Client: The target is a bacterial protein-tyrosine-phosphatase.

Target sequence: MIRVLFICHGSICRSPMAKYVLQDMVEKRGIAQEFYIDCAAMTYEEIGNPVYPPVRQLLNEKGIDCSGYGARHVRRDEYRDFDYIIGMDAENMHDLSHEFGPDPDNKIFRLLDFTDRPRDIDDPWYTRKFDICYNDVLRGCEGLLKHLGY

Starting binder: EERRLRRMMEVIRRLRLAFKRGDFEAHHEAYLELRREYGPFYRRFIFERGRLPRLFERLMAEIRREVQ

A model of the two together, with the target as the first chain:
Amino acid sequence: MIRVLFICHGSICRSPMAKYVLQDMVEKRGIAQEFYIDCAAMTYEEIGNPVYPPVRQLLNEKGIDCSGYGARHVRRDEYRDFDYIIGMDAENMHDLSHEFGPDPDNKIFRLLDFTDRPRDIDDPWYTRKFDICYNDVLRGCEGLLKHLGY
Amino acid sequence: EERRLRRMMEVIRRLRLAFKRGDFEAHHEAYLELRREYGPFYRRFIFERGRLPRLFERLMAEIRREVQ
Repeated sequence: MIRVLFICHGSICRSPMAKYVLQDMVEKRGIAQEFYIDCAAMTYEEIGNPVYPPVRQLLNEKGIDCSGYGARHVRRDEYRDFDYIIGMDAENMHDLSHEFGPDPDNKIFRLLDFTDRPRDIDDPWYTRKFDICYNDVLRGCEGLLKHLGY
Repeated sequence: EERRLRRMMEVIRRLRLAFKRGDFEAHHEAYLELRREYGPFYRRFIFERGRLPRLFERLMAEIRREVQ
């Protein structure tokens, strides 16, 4: 069982997008039983809220249902519950360092670092470009699966 | 600092009300205000412990109940 936790600021856009995209990918590959995939927020302002409507609409257009989702805050004790803890941008990586400290098991990564062109996934709040965010998330999830030998 | 916290919580209240209404523009504006005006201050409550972070948690719980 490979346990993956995606992290972003409020967990209504980038990290749930990554959660549901990766879940869909492993299901379509017939390997879903090998994965446990979740996401969480570094902050509190969106706790309990569903996936942000433009993201939900985009996922629905891809055949991906996210209707049972409610945003949650990450817990410090979750460090041991996951094999990969994956942020979206430099701010997330900074916050994860504060939350989990020195990362003794070397399990904290930035999603696009699993690709041949590492960079941040921009917050679609500023860009309003949800399609670009989706393509970045997809590239990162593909890179992660390749890293894992899939 | 408590007065500033309460002002920040009013921004969070507006953010959550806008989300509940489906008012994307208002939600975006409140989110930007939270980050621009309160960013470093807010981060203290994410990582620190003490009297003021406990007040934040209580006020957050109240807002979650009120906006439902």

Consultant: All structures and binding outcomes here are computed predictions, not measurements.

Client: How do R43K and M60F together affect the bound state?

Consultant: It is predicted to be stabilised. Binder Arg43 forms a salt bridge with target Asp95, whereas lysine pairs with both Asp95 and Glu91. Binder Phe60 keeps methionine's contact with target Tyr44 and adds Ile47. Either change could be responsible, and both enter the template, our best design so far.

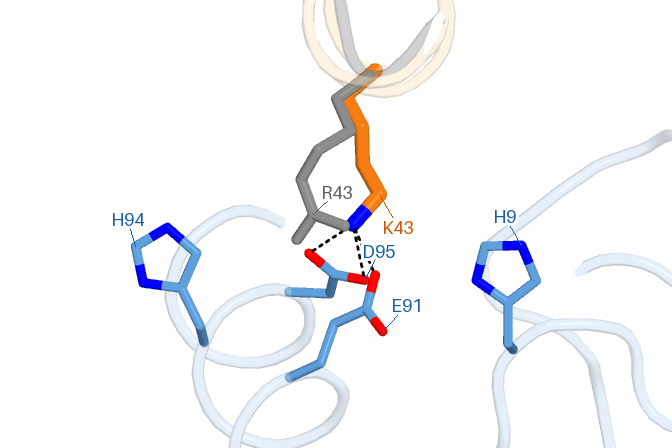
R43K, with the old side chain gray, the new one orange, and target residues including Glu91 and Asp95 blue. Here and below, any dashes link polar atoms that lie close in one sampled model; the text goes by what most predictions agree on, which may be fewer bonds.

Client: After I46E and F56L, does binding go down?

Consultant: Yes, predicted binding falls sharply. Binder Ile46 rests against target Thr43 and Tyr44, which glutamate only grazes. Binder Leu56 still meets Tyr44, but binder Phe60 loses it. Poorer nonpolar packing around that ring is a plausible cause, though the changes cannot be separated. Neither is kept.

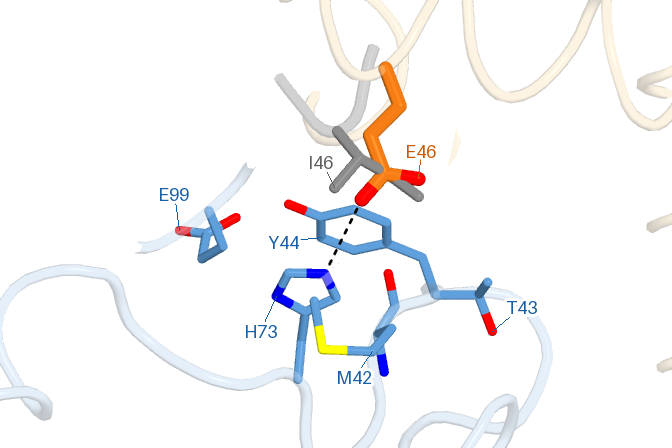
I46E beside target Met42, Thr43, Tyr44 and His73.

Client: R16L with L32I: keep or toss?

Consultant: Toss; modelled binding is far worse. Binder Arg16 hydrogen-bonds to the backbone of target Glu45 and Ile47, which a leucine side chain cannot do. At binder position 32, isoleucine keeps target Tyr126 but loses Trp125. Either loss could contribute.

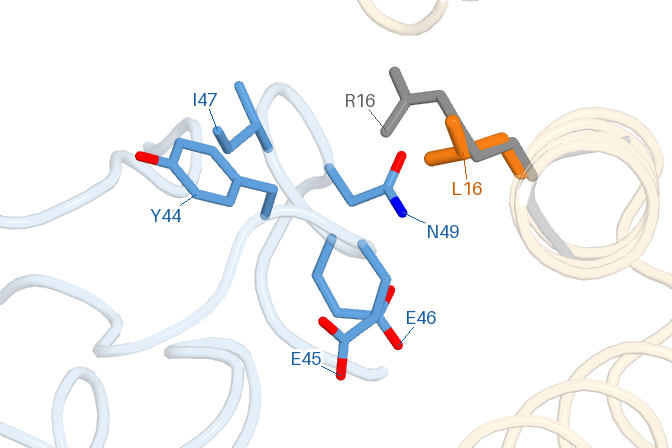
R16L near target Glu45, Glu46, Ile47 and Asn49.

Client: Does Y31V impair binding?

Consultant: No, it improves predicted binding and joins the template. Binder Tyr31 touches target His9, Trp125 and Tyr126, while valine touches only Trp125. However, binder Arg35 gains hydrogen bonds to His9 and Tyr126, suggesting that a smaller neighbour lets it settle better.

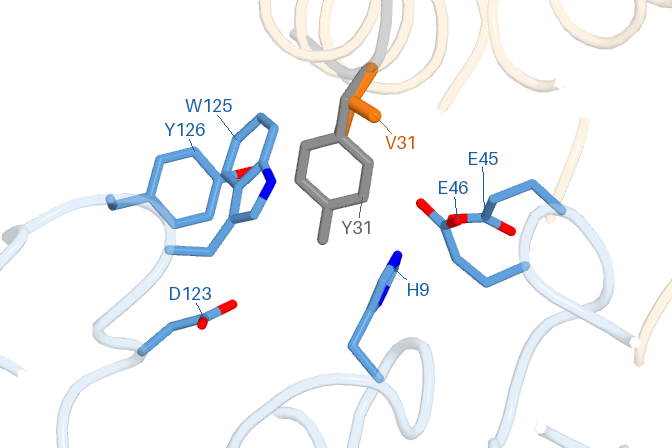
Y31V with target His9, Trp125 and Tyr126.

Client: What is the impact of P53Y on the bound state?

Consultant: It is essentially unaltered in the model. Binder Pro53, in the third helix, has no lasting target contact. Tyrosine adds a hydrogen bond to target Tyr44, and binder Arg49 pairs with target Glu99, yet these additions bring no clear benefit. The template keeps proline.

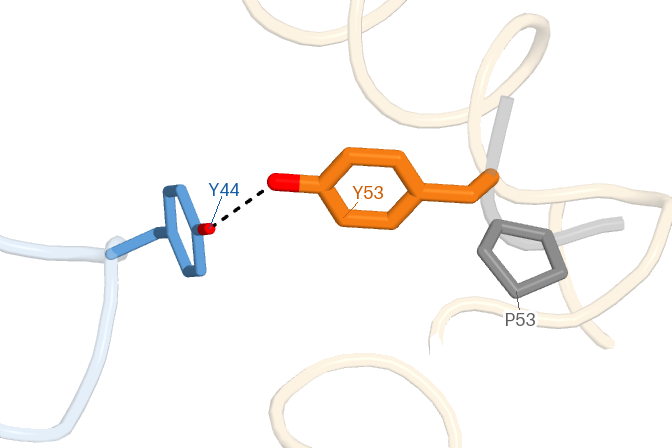
The binder's P53Y beside target Tyr44.

Client: Does binding drop after F45V?

Consultant: No, it is predicted to rise, and this design becomes the template. Binder Phe45, in the second helix, only brushes target Tyr44, and valine makes no consistent contact. Binder Ile12 picks up target Glu45, but the contacts do not clearly explain the gain.

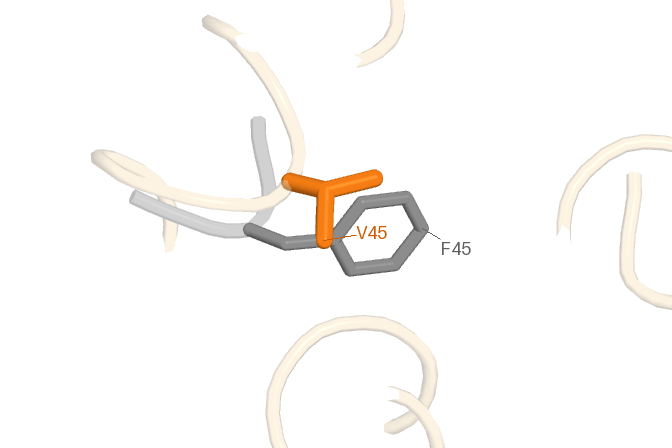
F45V, with no target residue close enough to draw.

Client: Keep or toss F24S?

Consultant: Toss; computed binding worsens. Binder Phe24, early in the second helix, lies against target Tyr52 and Pro53. Small, polar serine holds neither, so this patch probably needs a broad nonpolar partner.

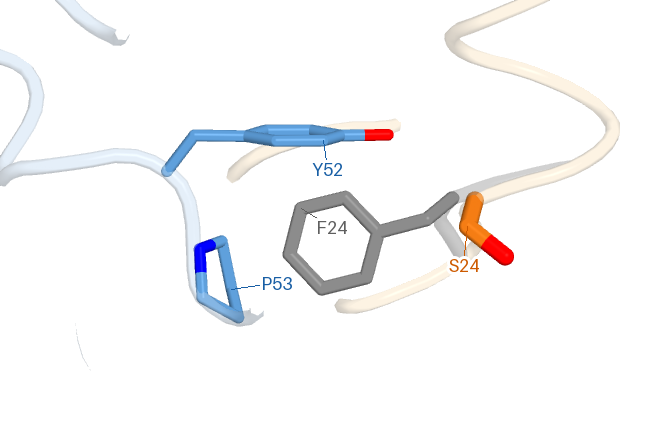
F24S opposite target Tyr52 and Pro53.

Client: Is binding impaired by H27A?

Consultant: Yes, severely in the prediction, so histidine stays. Binder His27 hydrogen-bonds to target Glu46, and alanine has no side-chain group to replace that bond. It may be an anchor, but this design cannot be placed reliably on the target, leaving its contacts unknown.

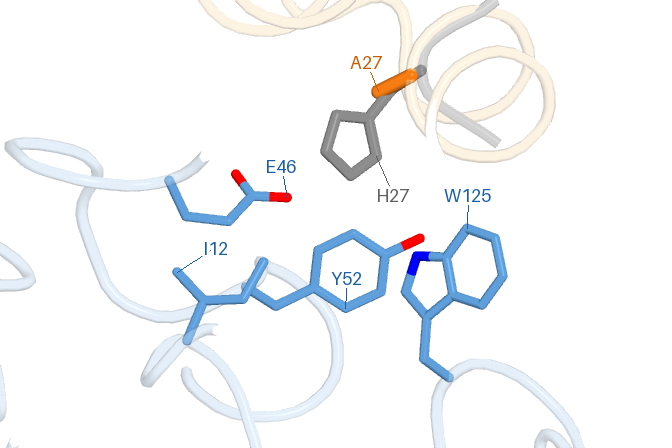
H27A laid onto the earlier design's pose, near target Glu46, Tyr52 and Trp125.

Client: How would you characterise the bound state with Y42H and K43H?

Consultant: It is predicted to be destabilised, so neither is kept. Binder Tyr42 sits against target Thr43 and Glu45, hydrogen-bonding to the Glu45 side chain and the backbone of Tyr44 and Glu45. Histidine hardly reaches that loop. Binder His43 hydrogen-bonds to target Asp95 and meets His98, but lacks lysine's salt bridges. Both changes may cost something.

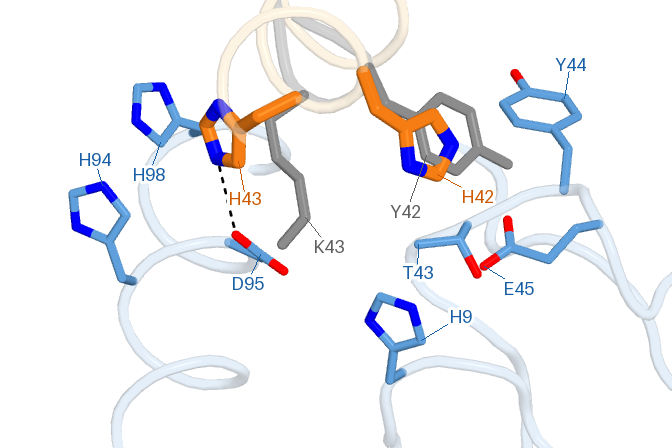
Y42H and K43H with target Thr43, Tyr44, Glu45, Asp95 and His98.

Client: With Y42K, does binding go down?

Consultant: Yes, modelled binding drops steeply, and the template stands. Lysine might seem a natural partner for target Glu45, but it finds no stable contact, and tyrosine's hydrogen bonds disappear. Charge apparently cannot substitute for that fit.

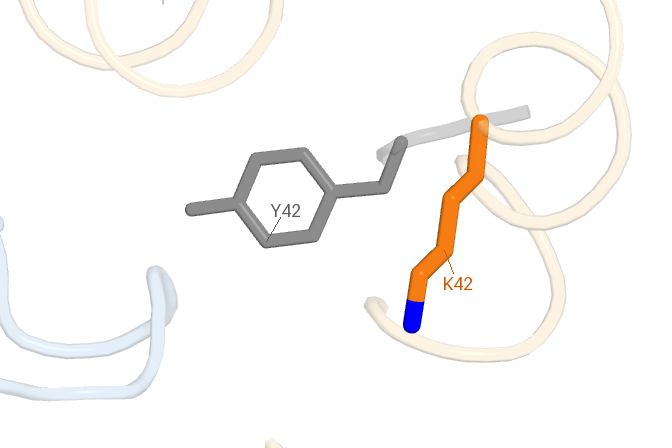
Y42K, with the old binder laid onto the new pose and no target residue near enough to draw.

Client: L32V: keep or toss, binding-wise?

Consultant: Either; expected binding is about the same, and the template retains leucine. Binder Leu32 touches target Trp125 and Tyr126, while the shorter valine reaches only Trp125. That lost contact seems dispensable, though binder Phe47 also gains one with target Glu99.

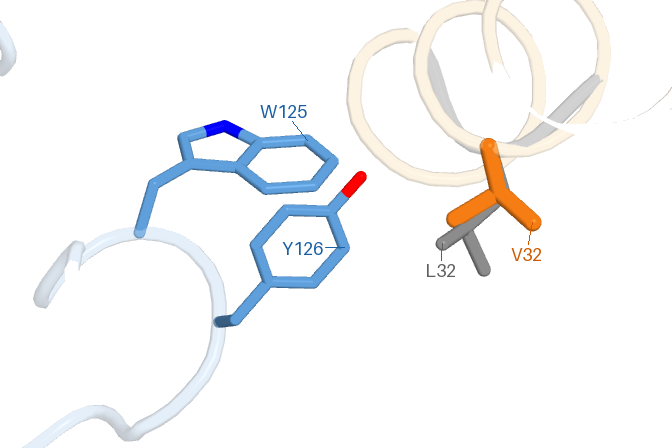
L32V beside target Trp125 and Tyr126.

Client: Do L15I and L32P impair binding?

Consultant: No, predicted binding stays roughly intact, though neither is adopted. Binder Ile15 meets target Glu45 as leucine does, and binder Pro32 keeps target Trp125 while losing Tyr126. Proline usually strains a helix, but new hydrogen bonds from binder His27 and His28 to target Trp125 and Tyr52, respectively, may compensate.

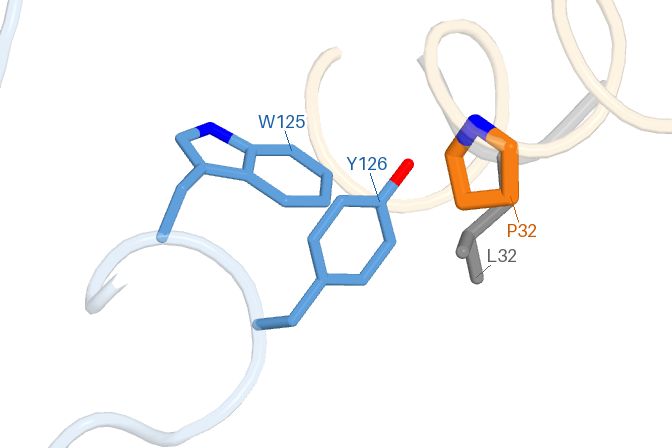
L32P next to target Trp125 and Tyr126.

Client: What does L15R do to the bound state?

Consultant: It strongly destabilises it in the model, so leucine stays. Binder Leu15, in the first helix, rests on target Glu45, and arginine adds salt bridges to Glu45 and Glu46. Meanwhile, binder Ile12, Arg35 and Lys43 lose packing contacts. Accommodating a long, charged side chain may disturb the wider fit more than the bridges repay.

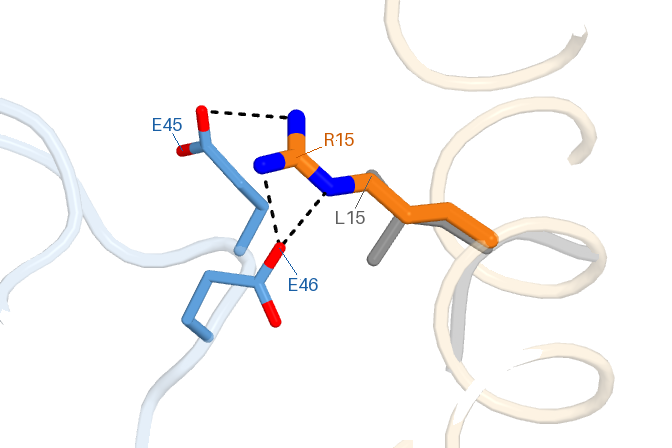
L15R facing target Glu45 and Glu46.

Client: Does binding fall after Y42F?

Consultant: Yes, the predicted fall is large, and the change is dropped. Phenylalanine lacks only tyrosine's hydroxyl, yet the hydrogen bonds to target Tyr44 and Glu45 vanish and the ring merely skims them. The hydroxyl probably holds the ring against this loop.

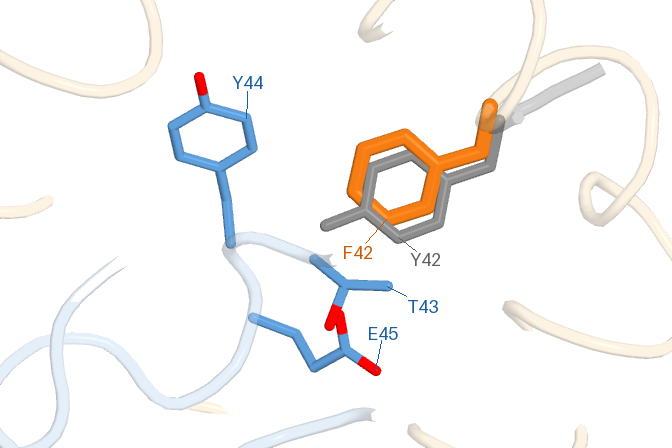
Y42F alongside target Thr43, Tyr44 and Glu45.

Client: Would you keep or toss R35K with R64M?

Consultant: Either; computed binding is about level, so the template is unchanged. Binder Lys35 still touches target Tyr126 but lacks arginine's hydrogen bonds to it and His9. Binder Met64 contacts target Ile47 just as arginine does. This cautions against crediting Arg35's bonds alone for the Y31V result.

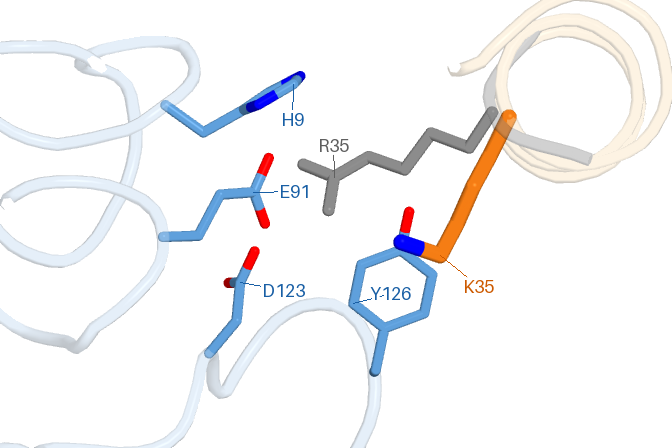
R35K near target His9, Glu91 and Tyr126.

Client: Does F56Y weaken binding?

Consultant: Yes, predicted binding is greatly impaired, so phenylalanine stays. Both rings at this third-helix position lie against target Tyr44, and the contacts do not explain the loss. One possibility is that the added hydroxyl is buried without a partner.

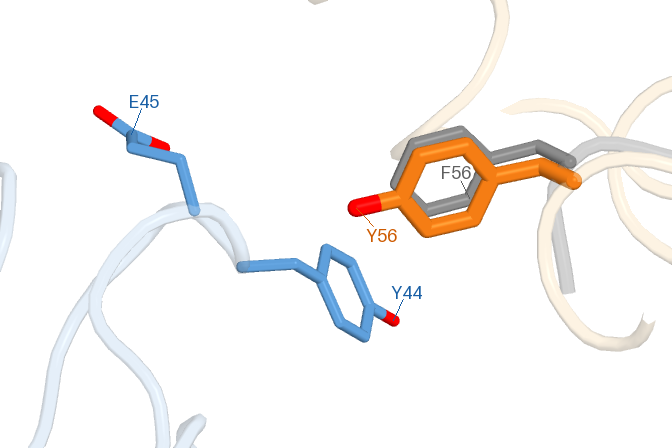
F56Y beside target Tyr44 and Glu45.

Client: How does the bound state respond to Y42V?

Consultant: It is predicted to be heavily destabilised, and tyrosine stays. Valine loses the hold on target Thr43, Tyr44 and Glu45, while binder Ile12, Lys43 and Phe47 also shed contacts. Like the other replacements here, it presumably lacks tyrosine's combination of reach and hydrogen bonding.

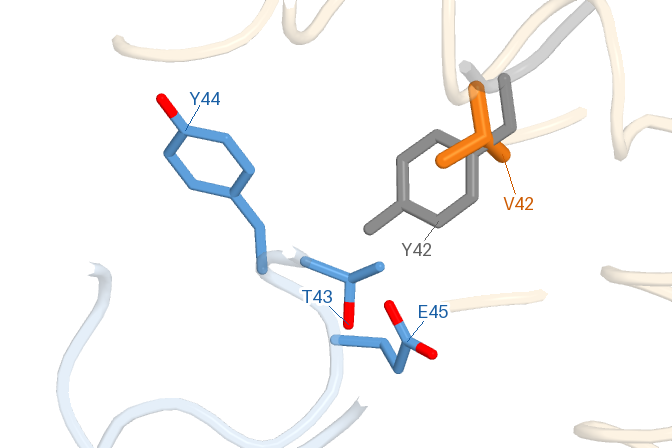
Y42V near target Thr43, Tyr44 and Glu45.

Client: Which design is best overall?

Consultant: The template carrying Y31V, R43K, F45V and M60F. Its predicted binding is far better than the starting binder's, and its interface is modelled with confidence.

Final sequence: EERRLRRMMEVIRRLRLAFKRGDFEAHHEAVLELRREYGPFYKRVIFERGRLPRLFERLFAEIRREVQ

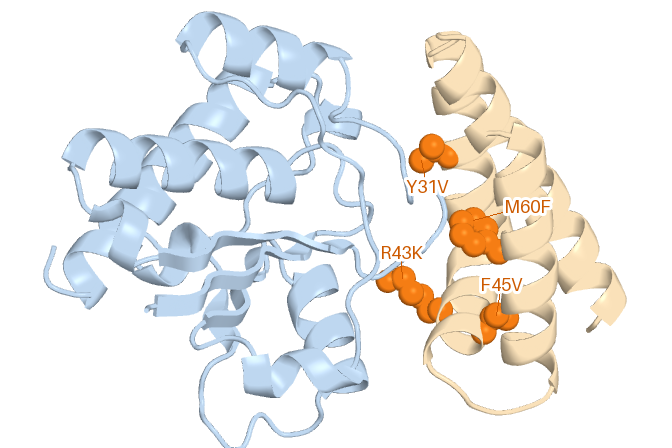
The whole final complex, with the target pale blue, the binder pale orange and side chains that differ from the start as orange spheres.

Client: What does this target want from a binder?

Consultant: The predictions favour a precise grip on the target loop from Thr43 to Ile47. On the binder, that means tyrosine with its hydroxyl at 42, histidine at 27 and probably arginine at 16, whose replacement comes only alongside a change at the otherwise tolerant position 32. Around target Tyr44, they favour nonpolar binder residues: Phe56 and, on evidence from paired changes, Ile46 and Phe60.

Elsewhere on the binder, they favour phenylalanine at 24, an aliphatic side chain at 15, valine over the original aromatics at 31 and 45, and probably lysine at 43, facing target Glu91 and Asp95. They argue against replacing Tyr42, trimming Phe24 or His27, adding a hydroxyl at 56, or placing a positive charge at 15 or 42 simply because the target's glutamates are nearby.